Scientist: The target is a bacterial GNAT family N-acetyltransferase: MKLRIRQISAAETRPLRQRILRPHQTIAELVYPGDDHPQALHLGAFVAEQLTGIASFTPEPCPGVSARAAWRLRGMGVLPDAQRQGYGTALLDAGIHYVKQYGGDLVWCHGRTSALPFYLSYGFVTHGDEFVVPHTGPHYVLVYWIR

The starting minibinder is: DKKLSQVDWREVIYEAARRAEGIDPEDVELLADFRARSLIFETEFFDDGSIRKTQVYRVQGRRLLVIVDVRGERVSARLEYLR

A model of the two together, with the target as the first chain:
């Protein structure tokens, strides 16, 4: 089965943002800061033309981390039946390549603690201590330096 | 098998440019240095573990197609201007 990672619109991410990440929120509440930034990148992972995973990358400074040009990863998720098949890694590879092309030197996110092994194995490192986000649980600030 | 993150982008682009005809050397430098604007990209992952990355860049007012193929430890690329 061929996996395709393609650029999609911000609007196309929102049903999966809801389904995977925030099932109790409306689509309107899943409009993230930076979604309409001119350099924003929204990625879809497609298997048999079915949208199965998403990730969004936008320029945004990381609080407490001094980077020349930081980019924030938001809305990272893969449908449960498709998890652990490399789709998350594929989304990160594509997004980080794009960020590098635009001169970014850091990608960061608030990563769920449950996904920490995935991010660490990719090469992210934690910054600071674990914190709890209401309704979505424990997180870390995770950072990935480009070069 | 080599991952995309392990591909030496500069080496691959220079090698592809060396084999191609009619590619402006300055465009090659901009592409190799990550200074070209990406317009379109798609990455395909096949069942045999091979990867194809297809991108279109805007470089100095022209559109430049880049296709990178990764199979096992082998990486190849090809460059072509679009109308």
């Amino acid at each position: 089965m061929k996996l395709r990672i393609r650029q999609i619109s911000a609007a196309e991410t929102r049903p999966l943002r809801q389904r995977i990440l925030r099932p109790h929120q409306t689509i309107a509440e899943l409009v993230y800061p930076g979604d309409d930034h001119p350099q924003a990148l929204h990625l879809g992972a497609f298997v048999a033309e079915q949208l199965t995973g998403i990730a969004s990358f936008t320029p945004e400074p990381c609080p407490g981390v001094s980077a020349r040009a930081a980019w924030r990863l938001r809305g990272m998720g893969v449908l449960p039946d498709a998890q652990r098949q490399g789709y998350g890694t594929a989304l990160l590879d594509a997004g980080i390549h794009y960020v590098k092309q635009y001169g970014g030197d850091l990608v960061w996110c608030h990563g769920r603690t449950s996904a920490l092994p995935f991010y660490l194995s990719y090469g992210f490192v934690t910054h600071g201590d674990e914190f709890v986000v209401p309704h979505t649980g424990p997180h870390y600030v995770l950072v990935y330096w480009i070069r | 098998d080599k991952k995309l993150s392990q591909v030496d982008w500069r080496e691959v682009i220079y090698e592809a440019a060396r084999r191609a005809e009619g590619i402006d050397p300055e465009d090659v430098e901009l592409l190799a240095d990550f200074r070209a604007r990406s317009l379109i990209f798609e990455t395909e992952f096949f069942d045999d573990g091979s990867i194809r990355k297809t991108q279109v860049y805007r470089v100095q007012g022209r559109r430049l197609l880049v296709i990178v193929d990764v199979r096992g430890e082998r990486v190849s690329a090809r460059l072509e201007y679009l109308r």

Colleague: Every structure and effect we discuss comes from computational prediction, not measurement.

Scientist: Is binding diminished when the binder carries D47N?

Colleague: No, predicted binding is about the same. In this loop, asparagine touches target Met1 and hydrogen-bonds to its backbone just as aspartate does, so the charge seems dispensable. The start remains our template, the best design so far.

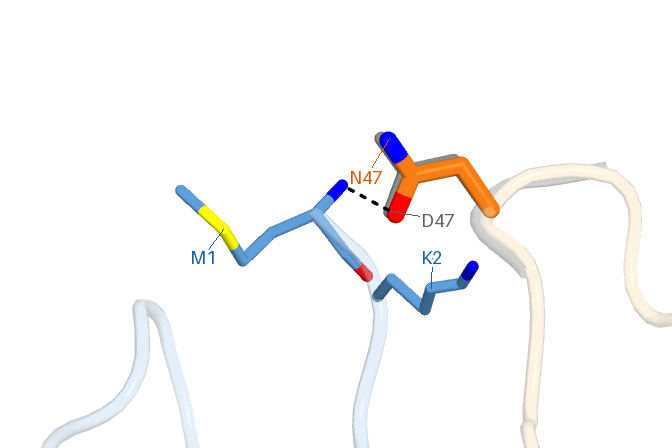
D47N near target Met1 and Lys2, with the old side chain gray, the new one orange and target residues blue. Each close-up shows one of several predicted models, with close polar atoms joined by dashes; the text follows the consensus of the predictions, so the two can differ.

Scientist: Does E44R, in the first strand, sacrifice binding strength?

Colleague: No, computed strength is preserved. Salt bridges to target Lys2 and Arg4 disappear, and the arginine lies against Met1 and the like-charged Arg4. Those bridges appear nonessential, and the template stays.

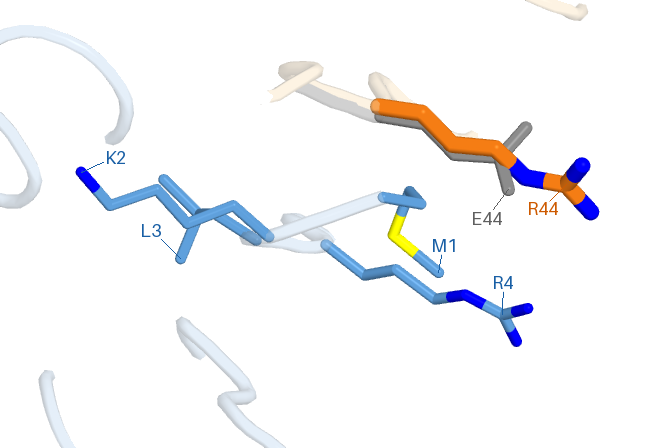
E44R beside target Met1, Lys2 and Arg4.

Scientist: Does L4E, in the N-terminal loop, weaken or strengthen the association?

Colleague: It greatly strengthens the predicted association and becomes the template. Leucine only grazes target Asp93, and glutamate puts a like charge beside it, which doesn't explain the gain. Elsewhere, binder Phe41 gains a backbone hydrogen bond with target Gln7.

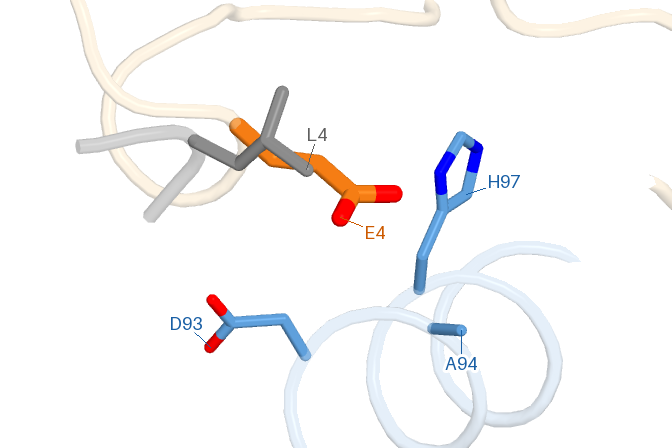
L4E near target Asp93, Ala94 and His97.

Scientist: Is binding diminished by E42D, in the first strand?

Colleague: Yes, predicted binding drops. Aspartate keeps the salt bridge to target Arg4 but loses contact with Arg6, perhaps because it is shorter.

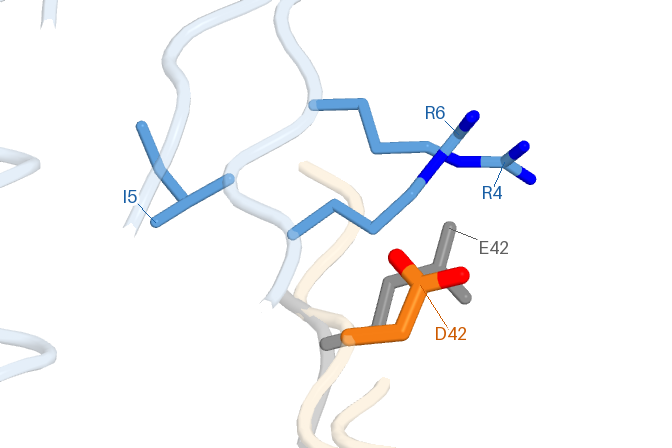
E42D beside target Arg4, Ile5 and Arg6.

Scientist: Does E4Y cost binding strength?

Colleague: Yes, the computed loss is large. Tyrosine removes the like-charge pairing and rests against target Asp93, Ala94 and His97. That looks favorable, so these contacts don't account for the loss.

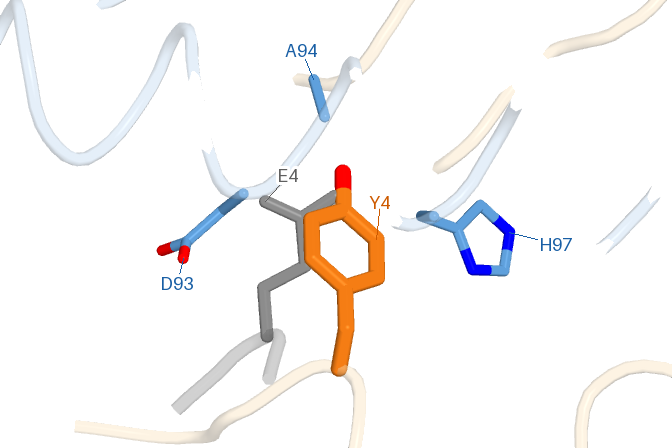
E4Y near target Asp93, Ala94 and His97.

Scientist: Does the first-strand candidate R37I/F41W/E44Y weaken or strengthen the association?

Colleague: It is predicted to weaken it greatly. Binder Trp41 reaches target Gln101 but loses phenylalanine's nonpolar contacts with Leu41, Leu43 and Ala94. Binder Tyr44 cannot form the salt bridge to target Arg4, and Ile37 gives up a faint contact with target Tyr102. No single mutation can be blamed.

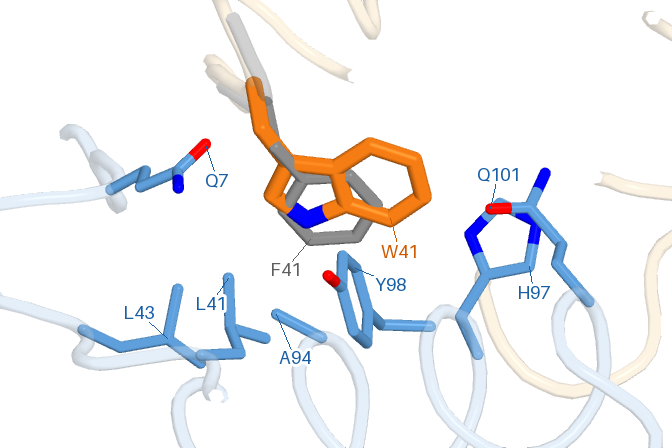
F41W among target Leu41, Leu43, His97, Tyr98 and Gln101.

Scientist: Is binding diminished in E4L/F34G/F41R?

Colleague: Yes, modelled binding is weaker. Binder Leu4 contacts target His97, while Gly34, in a loop, only skims target Gln101 and Tyr102. Binder Arg41 hydrogen-bonds to Gln101 but abandons target Leu41, Leu43 and Ala94. A charge plausibly suits that greasy patch poorly, though this candidate doesn't isolate it.

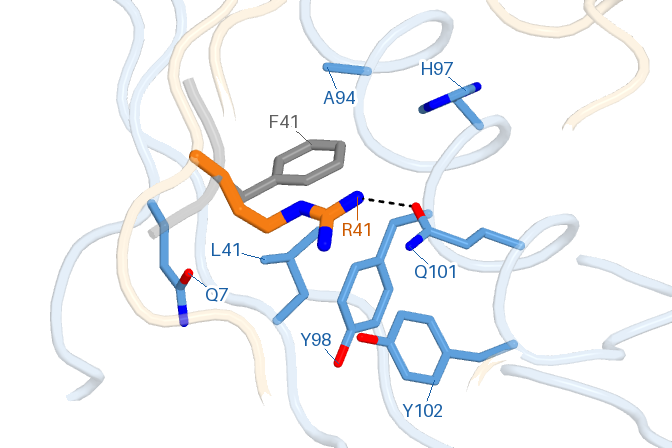
F41R among target Gln7, Leu41, Tyr98 and Gln101.

Scientist: Does F34G alone sacrifice strength?

Colleague: No, predicted strength improves greatly, making this the template. The ring's packing against target Gln101, Tyr102 and Gly103 gives way to glancing contacts, and binder Tyr57 settles against Gln101. Glycine may let the loop fit more comfortably. This also suggests the previous loss comes from E4L, F41R or both.

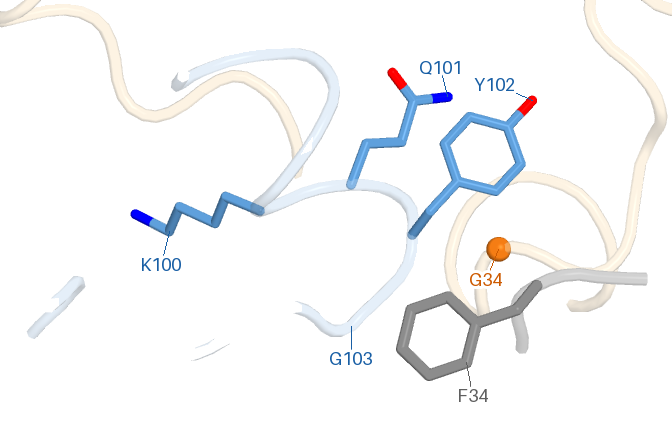
F34G near target Gln101, Tyr102 and Gly103.

Scientist: Does W9F/E42D weaken or strengthen the association?

Colleague: Neither, by prediction, so the template stays. Binder Phe9, in the first helix, keeps tryptophan's contact with target His97. This time binder Asp42 holds both the salt bridge to target Arg4 and the Arg6 contact, and hydrogen-bonds to Gln7's backbone, which may be why it is tolerated.

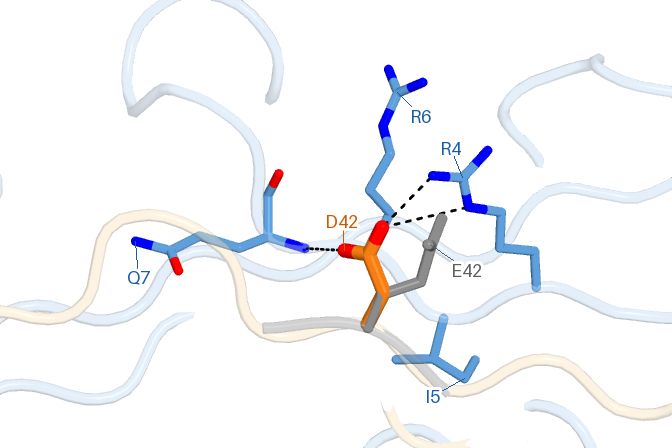
E42D beside target Arg4, Arg6 and Gln7.

Scientist: Is binding diminished in E4N/L31N/F41T?

Colleague: Yes, predicted binding falls sharply. With these changes to the N-terminal loop, second helix and first strand, the binder cannot be placed reliably. Losing Phe41's ring from target Leu41, Ala94, His97 and Tyr98 is a plausible but unproven cause.

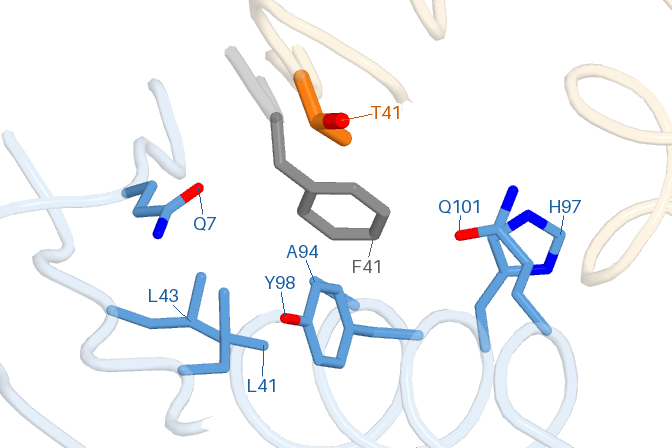
F41T with target Leu41, Ala94, His97 and Tyr98.

Scientist: Does T43A, in the first strand, sacrifice strength?

Colleague: Yes, a great deal of computed strength. The backbone hydrogen bond with target Ile5 survives, though binder Phe41 loses touch with target Leu41. The contacts explain little, but threonine favors strands more than alanine does and may hold this one in shape.

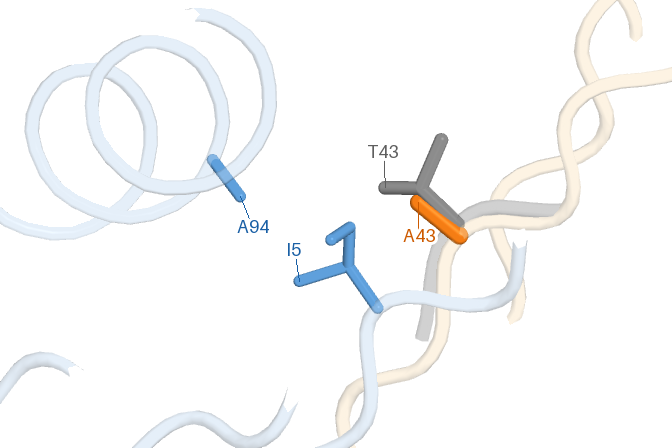
T43A near target Ile5 and Ala94.

Scientist: Does E42W/Q55T weaken or strengthen the association?

Colleague: It greatly weakens the modelled association. Binder Trp42 still touches target Arg6 but forfeits the Arg4 salt bridge, and Thr55, in the binder's second strand, loses the hydrogen bond to target Gln101. Hydrogen bonds from the binder's backbone to target Tyr102 also vanish. Either mutation could be responsible.

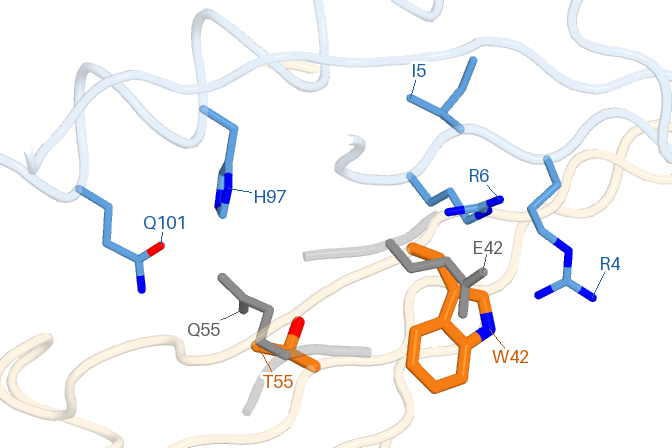
E42W/Q55T with target Arg4, Arg6, His97 and Gln101.

Scientist: Is binding diminished in L39N/T43L?

Colleague: Yes, severely in the prediction, and no trustworthy pose emerges. In the template, Leu39 only brushes target Gln7, while Thr43 pairs with target Ile5's backbone. The mutations may disturb the first strand, but their effects can't be separated.

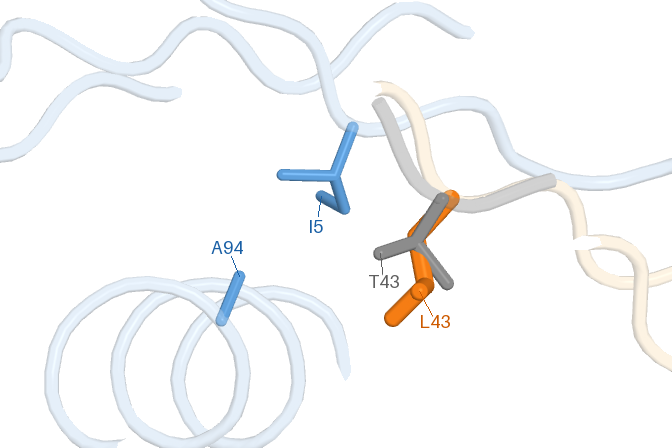
T43L with target Ile5 and Ala94.

Scientist: Does E4L alone sacrifice strength?

Colleague: Yes, predicted strength falls steeply. Leucine touches target His97 and removes the like charge near Asp93, so the local contacts offer no explanation. Farther off, binder Phe45 loses a backbone hydrogen bond with target Lys2.

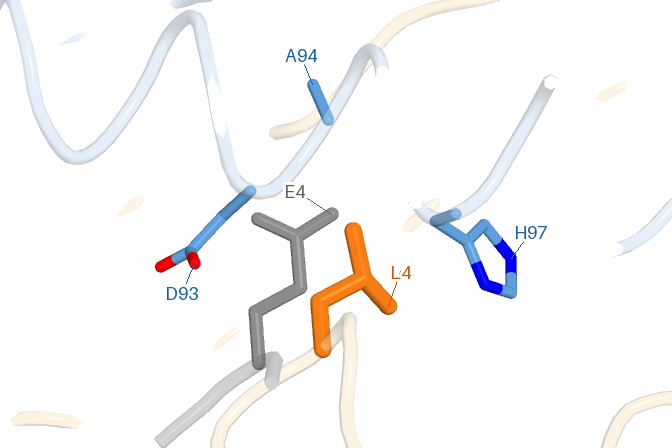
E4L near target Asp93, Ala94 and His97.

Scientist: Does D33N/Y57F weaken or strengthen the association?

Colleague: It strengthens the computed association and becomes the template. Binder Asn33, in the second helix, grazes target Gln101 as aspartate does. Phe57, in the binder's second strand, still rests against Gln101 without tyrosine's hydrogen bond, and binder Phe41 regains target Leu43. Neither mutation can take sole credit.

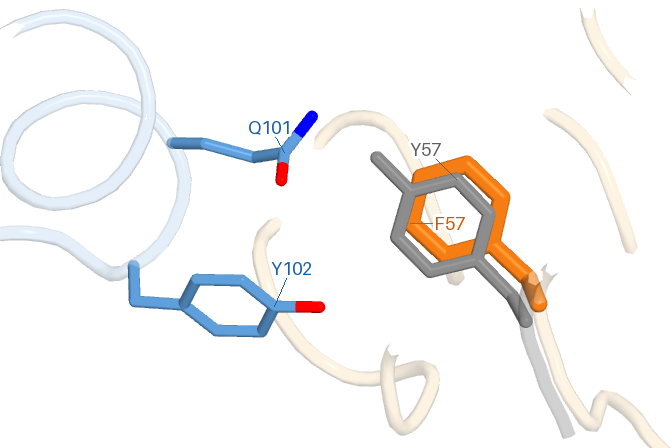
Y57F near target Gln101 and Tyr102.

Scientist: Is binding diminished by E4L on this template?

Colleague: No, predicted binding is about the same, and the template keeps Glu4. Leucine again touches target His97, but now its backbone hydrogen-bonds to Asp93 and His97, while binder Ser5 engages target Asp93 and Ile96. Those additions may compensate.

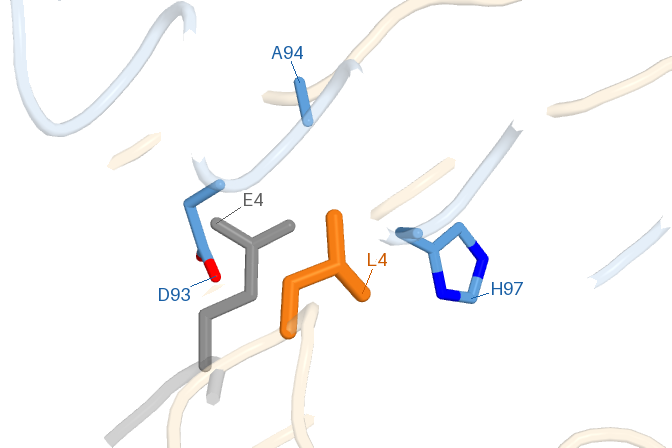
E4L beside target Asp93, Ala94 and His97.

Scientist: Does I40T/F45Y/K53S sacrifice strength?

Colleague: No, modelled strength improves, and all three join the template. In the binder's first strand, Thr40 still only skims target Gln7, and Tyr45 keeps phenylalanine's contacts with target Leu3 and Ala90. In its second, Ser53 largely withdraws from target His97, while binder Glu4 now nestles against target Asp93, Ala94 and His97. Removing lysine may make room, but that change isn't isolated.

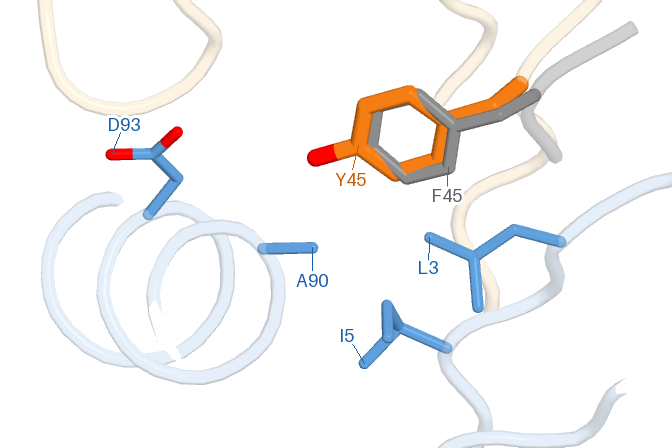
F45Y among target Leu3, Ile5, Ala90 and Asp93.

Scientist: Does S5T/F41W weaken or strengthen the association?

Colleague: It is expected to weaken it greatly. In the binder's N-terminal loop, Thr5 loses serine's hydrogen bonds to target Asp93 and Tyr122, and Glu4 and Val7 shed contacts too. Binder Trp41 keeps phenylalanine's packing partners but loses a hydrogen bond to target Gln7. Extra bulk at either site might displace the loop.

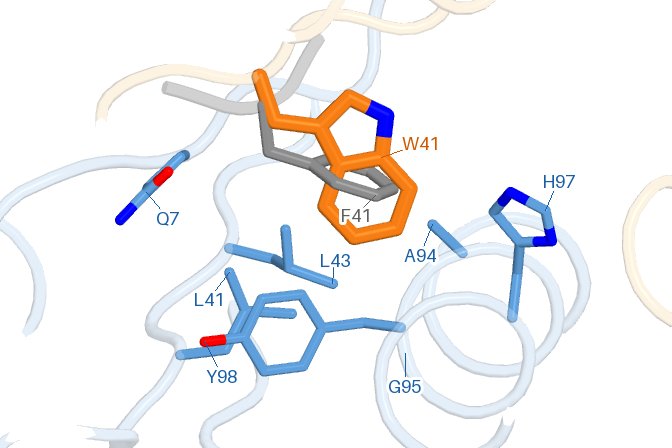
F41W among target Gln7, Leu41, Leu43, His97 and Tyr98.

Scientist: Is binding diminished in S5N?

Colleague: No, predicted binding is undiminished, and the template stays. Like serine, asparagine hydrogen-bonds to target Asp93 and Tyr122, touches Ile96 and bonds to Lys100 through its backbone, so either polar side chain seems to serve.

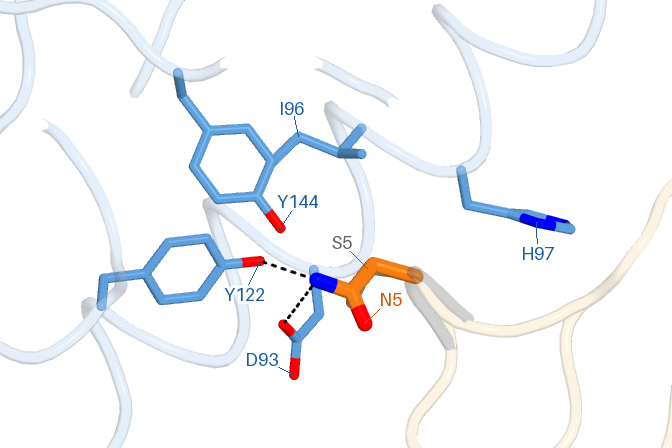
S5N near target Asp93, Ile96 and Tyr122.

Scientist: Which candidate is best overall?

Colleague: The one carrying L4E/D33N/F34G/I40T/F45Y/K53S/Y57F, which has a confidently modelled interface and is predicted to bind far better than the start: DKKESQVDWREVIYEAARRAEGIDPEDVELLANGRARSLTFETEYFDDGSIRSTQVFRVQGRRLLVIVDVRGERVSARLEYLR

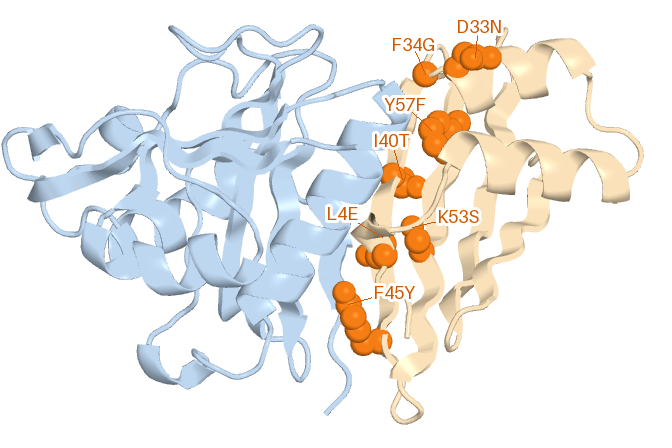
The whole final complex, with the target pale blue, the binder pale orange and side chains that differ from the start as orange spheres.

Scientist: What does this target want from a binder?

Colleague: The predictions favor a strand whose backbone at binder positions 41, 43 and 45 pairs with target Gln7, Ile5 and Leu3. They favor phenylalanine at 41, against target Leu41, Leu43, Ala94, His97 and Tyr98; an acid at 42, preferably glutamate, for target Arg4; threonine at 43; and an aromatic ring at 45, over target Leu3 and Ala90.

Around that strand, they favor glycine at binder position 34, an aromatic at 9 against target His97, and serine or asparagine at 5 for target Asp93 and Tyr122. Glutamate is the safest choice at binder position 4, where leucine's effect depends on the template. The acids at 44 and 47 seem to matter less.

They disfavor tyrosine at 4 and alanine at 43. Every candidate replacing binder Phe41 also fares worse, as does the one removing both the acid at 42 and Gln55, though each of those combines several mutations.